The target was UPF0310 protein DMF59_16400 from an Acidobacteriota bacterium, or possibly one domain of it: MRYWINTVSRDHVQTGVEGGFTQADHGKETRLKRLAKGDRIVFYSPRTDKKFTAIGEVVDDTPYEAETGWRRRMNFLASSEAAIQPLIEQLEFIRDKKSWGFPFRRGFFEIAESDFNTIARAMGTLE

The starting design was a 79-residue minibinder: SLSEAIARLRRLANGDPDPEFEFSDELVDLLSEFFERTGGSAPLAPYFDGDDNEEFLRALRRYLRRNRRALERFLRRHA

The site centred on the target's F102, among the positively charged R95, R105 and R106. Binder residues F23, V28, L31, F35, F48 and F56 gathered around that ring, while the binder's D25 paired with target R106. All structures and changes in binding were computed, and none was checked by experiment.

## Mutant 1

We began with the binder mutations E36D/F48T. E36 grazed target R95 and D96, and F48, in helix 3, lay against target S99, G101 and F102. The pair was predicted to be harmless but no better, so the starting design remained the incumbent, the design to beat. Threonine reached the same partners as F48, which may explain the tolerance.

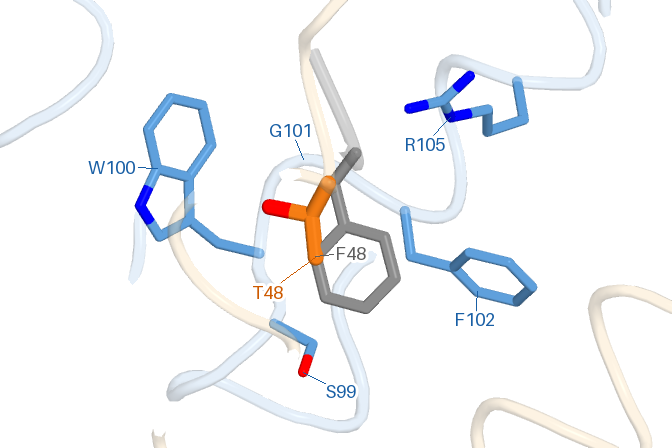
F48T is shown with the old side chain gray, the new one orange, and target residues including S99, G101 and F102 blue. Dashes in these pictures mark polar contacts in a single prediction; the text follows the consensus of the predictions, so the two can differ.

## Mutant 2

S32T added a methyl group to a helix 2 serine resting on target R95. It came out ahead in the prediction and became the incumbent. T32 only brushed target D96 and F102, and binder E33 lost its salt bridge to R95, so the contacts left the gain unexplained.

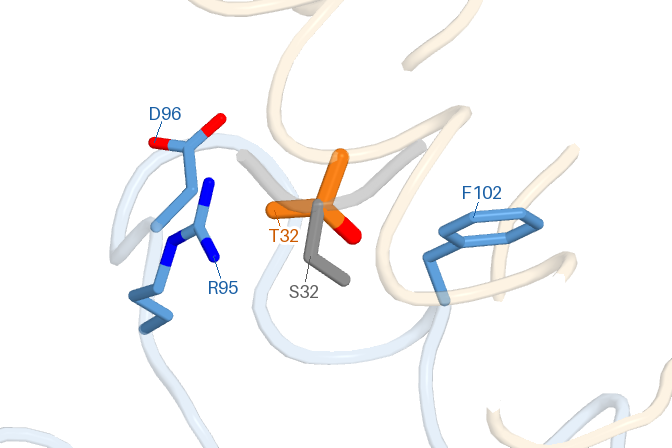
S32T is shown with target R95, D96 and F102.

## Mutant 3

Next came E33D/H49's precursor site, with the mutations E33D/D49H. E33 now lacked a steady partner, while D49 touched target P46, hydrogen-bonded to R47's backbone and paired with K50. The result was a predicted gain, and both mutations were kept. D33 formed a salt bridge with target R95, and H49 lay against target K50 and W100, bonding backbone to backbone with R47. Either could have helped.

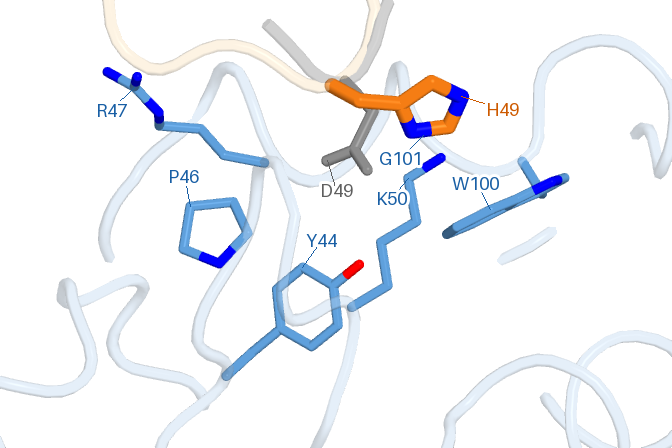
D49H appears beside target R47, K50 and W100.

## Mutant 4

In D25E/D33E/S41T/H49D, the old aspartates had paired with target R106 and R95, respectively. Loop residue S41 had touched target D96 and K98, and H49 target R47, K50 and W100. The prediction was about level, and the incumbent stayed. Both glutamates lost the salt bridges, but D49 bonded to target Y44, R47 and K50, perhaps compensating.

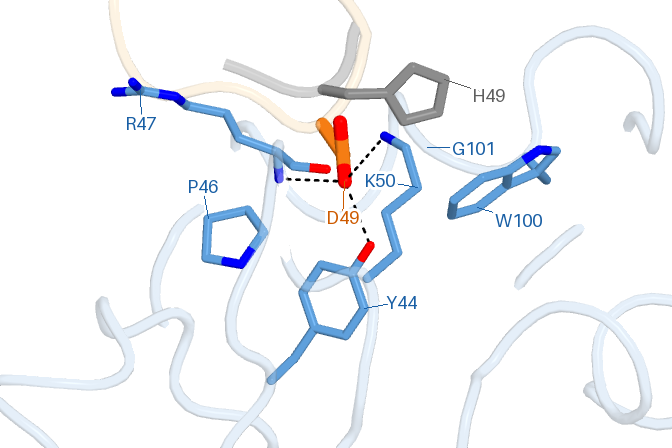
H49D is drawn with target Y44, R47 and K50.

## Mutant 5

D16E/D33E/R37E/H49D again changed the partners of target R95 and W100, along with two residues outside the interface. This mutant fell far behind in the prediction. Binder positions 29 and 33 both lost their salt bridges to R95, and this time D49 had no bonds to target Y44 or K50 that might have offset that.

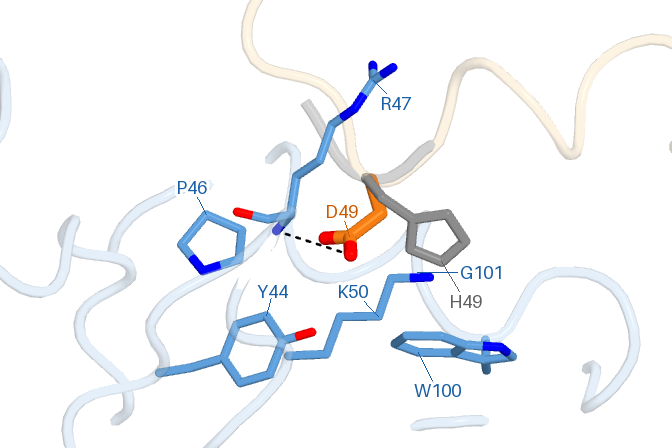
H49D is seen near target P46, R47 and K50.

## Mutant 6

F35Y/S41Y/Y47W enlarged three side chains. F35 had rested on target F102, S41 had hydrogen-bonded to target D96, and Y47 had skimmed target R105. A large predicted loss followed. Y35 and W47 made hydrogen bonds to target S99 and R105, but the D96 bond vanished. Extra bulk, or a hydroxyl beside the hydrophobic cluster, may have been costly.

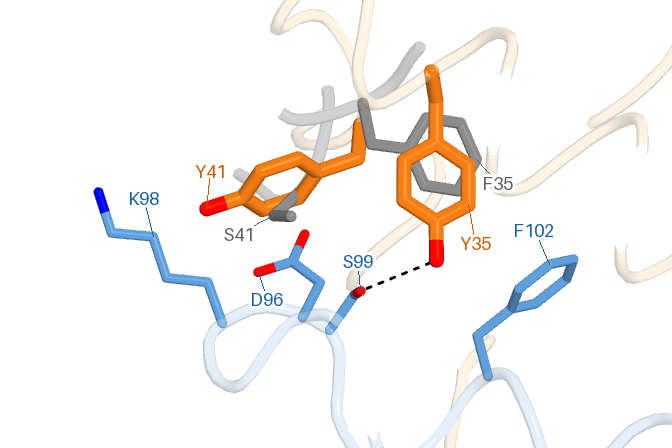
S41Y and F35Y appear with target D96, K98, S99 and F102.

## Mutant 7

F23W/F48S/N53W replaced two rings touching target F102 and a helix 4 asparagine bonded to target R105. The mutant was predicted to bind far worse. W23 lost target R106, S48 kept only target S99, and W53 had no lasting contact. Thinner packing and the missing hydrogen bond were both plausible causes.

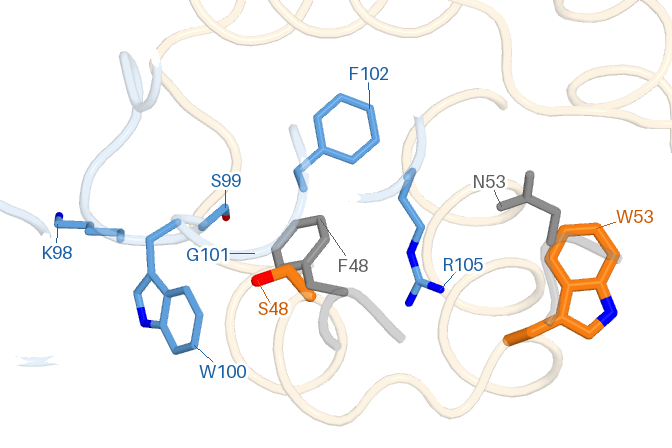
F48S and N53W are shown with target S99, F102 and R105.

## Mutant 8

In L12I/D29E/E36M/A45L, D29 had paired with target R95, and E36 had sat against the similarly charged target D96. L12 and A45 had no steady partners. The set was predicted to be advantageous and was carried forward. E29 bridged target R95 and R106, while M36 lay along R95 and D96. Neutral methionine probably relieved repulsion, though its effect was not isolated.

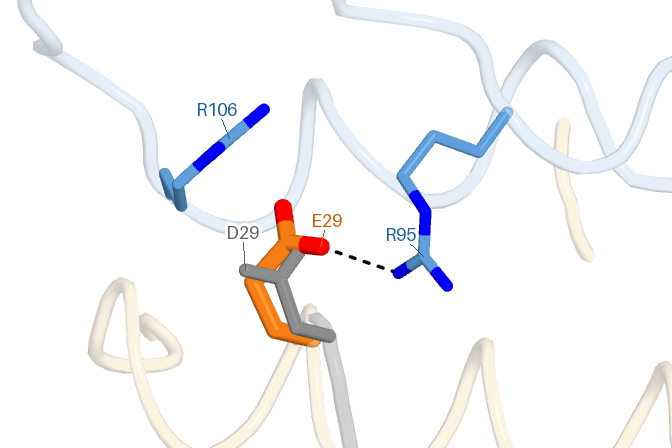
D29E is drawn with target R95 and R106.

## Mutant 9

E20D/S41T altered two loop residues: E20 was off the interface, and S41 now only grazed target D96 and S99. Predicted to bind better, this became the incumbent. Neither new residue held a contact. Elsewhere, binder F23, F48 and G50 gained contacts with target R106, G101 and R105, respectively, while others disappeared, including the E29 bridge to R106. Any benefit was presumably indirect.

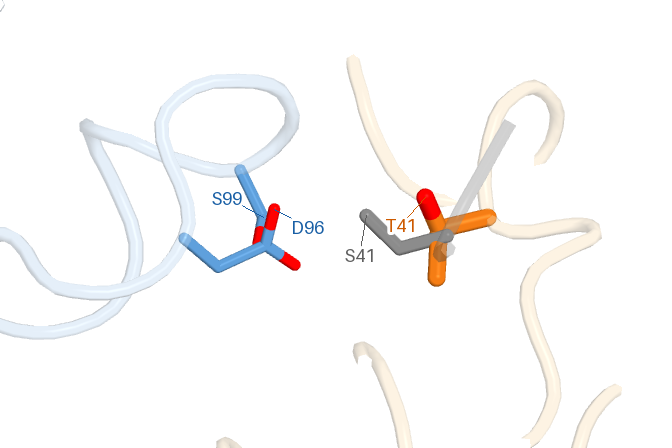
S41T appears with target D96 and S99.

## Mutant 10

T32R/L45A changed a threonine that by now leaned on target R95, and a leucine lightly touching target K98 and S99. The prediction put it far behind. R32 placed a positive charge beside R95, and binder D33 lost its salt bridge there. Repulsion was a likely cause, although shrinking L45 may have contributed.

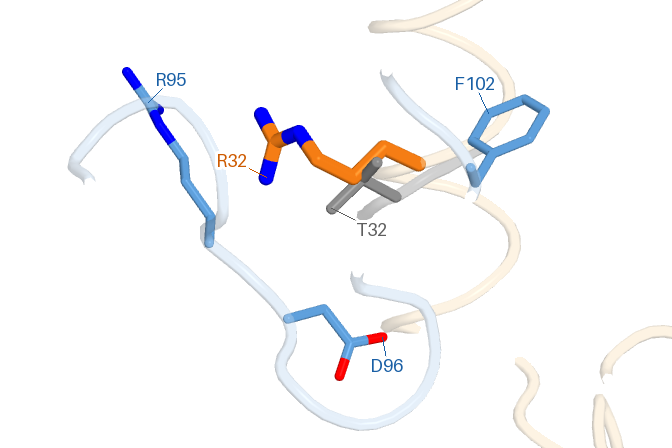
T32R is shown beside target R95, D96 and F102.

## Mutant 11

F23E/T32D/F35N replaced two phenylalanines on target F102 and the threonine on target R95. It was predicted to be very damaging. The binder shifted position, with E23 and D32 forming salt bridges to target R105 and R95, and N35 bonding to target D96. These polar contacts apparently could not replace aromatic packing.

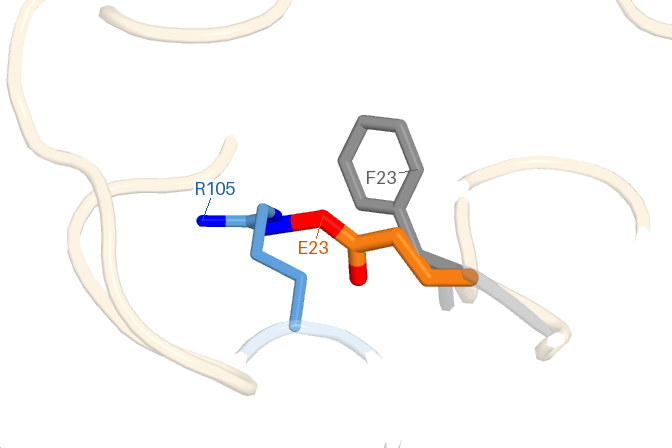
F23E is shown with target R105, the old binder overlaid on the new pose.

## Mutant 12

L2R/R68E changed residues in helices 1 and 4, neither in steady contact with the target. Predicted binding was essentially unchanged, and the incumbent stood. The new side chains also stayed off the interface, which probably explained the tolerance.

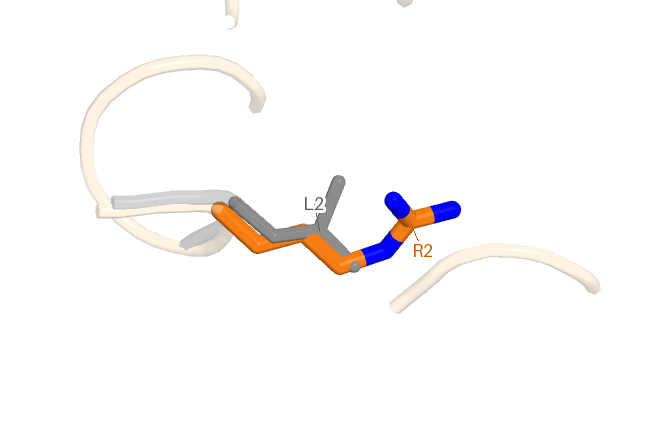
L2R is shown, with no target residue near enough to draw.

## Mutant 13

D33Q/F35R removed an acid paired with target R95 and a ring lying on target F102. The predicted loss was large. Q33 found no stable partner, and R35 paired with target D96 instead of covering F102. That new salt bridge seemed a poor trade for the contacts surrendered.

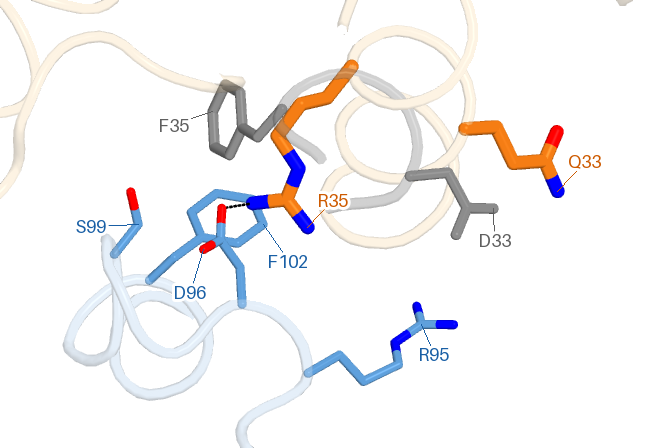
F35R and D33Q appear with target R95, D96 and F102.

## Mutant 14

V28F/M36Y/L45W introduced three aromatics. V28 had touched target F102 and R106, M36 target R95 and D96, and L45, faintly, target K98 and S99. This mutant came out far behind in the prediction. F28 added target P103 and W45 engaged K98 and S99, but Y36 lost its partners. That loss, or crowding, may have outweighed the additions.

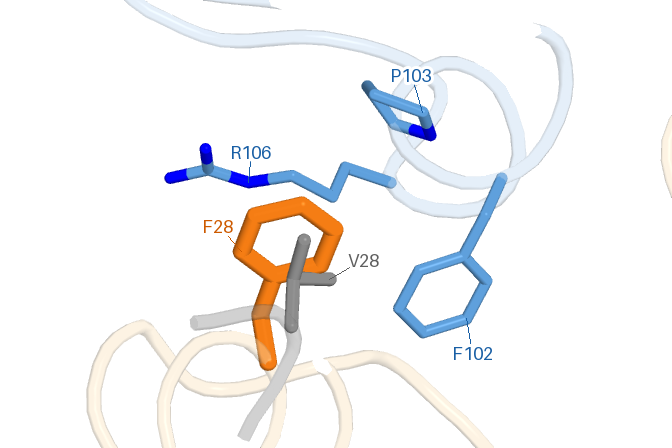
V28F is drawn with target F102, P103 and R106.

## Mutant 15

M36E/H49E put acids where M36 had met target R95 and D96, and H49 target K50 and W100. The pair was predicted to be harmful. E36 formed a salt bridge with R95, and E49 hydrogen-bonded to target Y44 and R47 but left K50. Returning a negative charge beside D96 may have cost more than these bonds supplied.

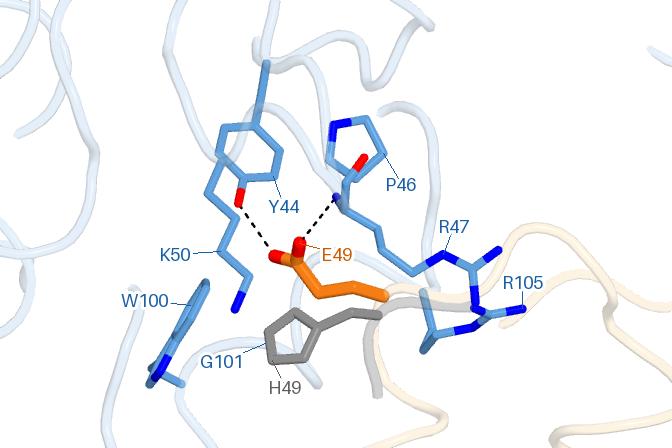
H49E is seen with target Y44, R47, K50 and W100.

## Mutant 16

L2R/R8A/H78K changed residues in helices 1 and 4 that had no steady target partners. It was predicted to be helpful and became the incumbent. The new residues also stayed clear of the target. Binder F48 gained a backbone hydrogen bond to target R105, but mutant 12 had gained that too, so the contacts did not explain the improvement.

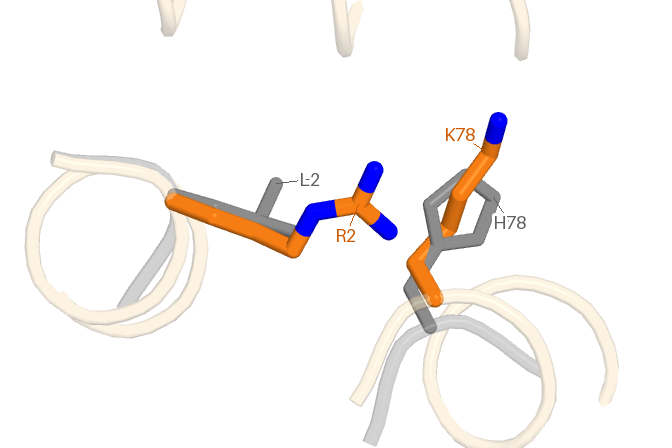
L2R and H78K are shown, with no target residue close enough to draw.

## The design and its lessons

Mutant 16 was the overall best, predicted to bind far better than the start. It carried L2R/R8A/L12I/E20D/D29E/S32T/E33D/E36M/S41T/A45L/D49H/H78K, giving this sequence: SRSEAIAALRRIANGDPDPDFEFSDELVELLTDFFMRTGGTAPLLPYFHGDDNEEFLRALRRYLRRNRRALERFLRRKA

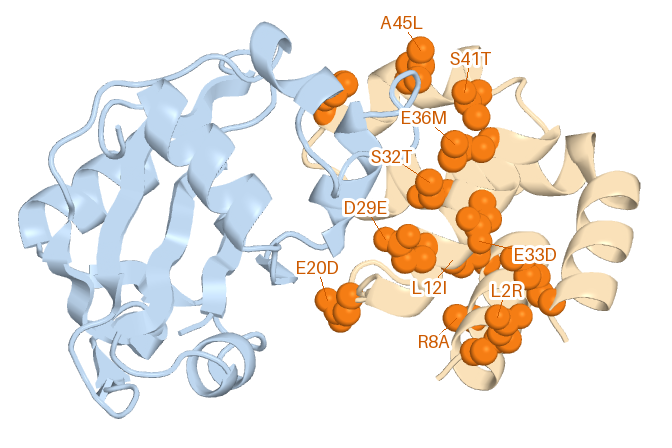
The whole final complex shows the target pale blue, the binder pale orange, and side chains differing from the start as orange spheres.

The predictions favored a hydrophobic cradle for target F102, built from binder F23, V28, L31, F35, F48 and F56, although threonine was tolerated at 48. Around target R95, they favored acids at binder positions 29 and 33, threonine at 32, and neutral methionine at 36, next to target D96. Binder D25 paired with target R106, while binder N53 and the backbone at 47, 48 and 50 held target R105. At the edge, binder H49 lay against target K50 and W100, and binder D51 paired with target R47.

The predictions disfavored mutants with polar replacements for binder F23 or F35, a positive charge beside target R95, an acid restored at binder position 36, or several bulkier aromatics at once. Those warnings came from combined mutations, so individual blame remained uncertain. Repeatedly, new salt bridges and hydrogen bonds failed to preserve predicted binding when established packing was lost.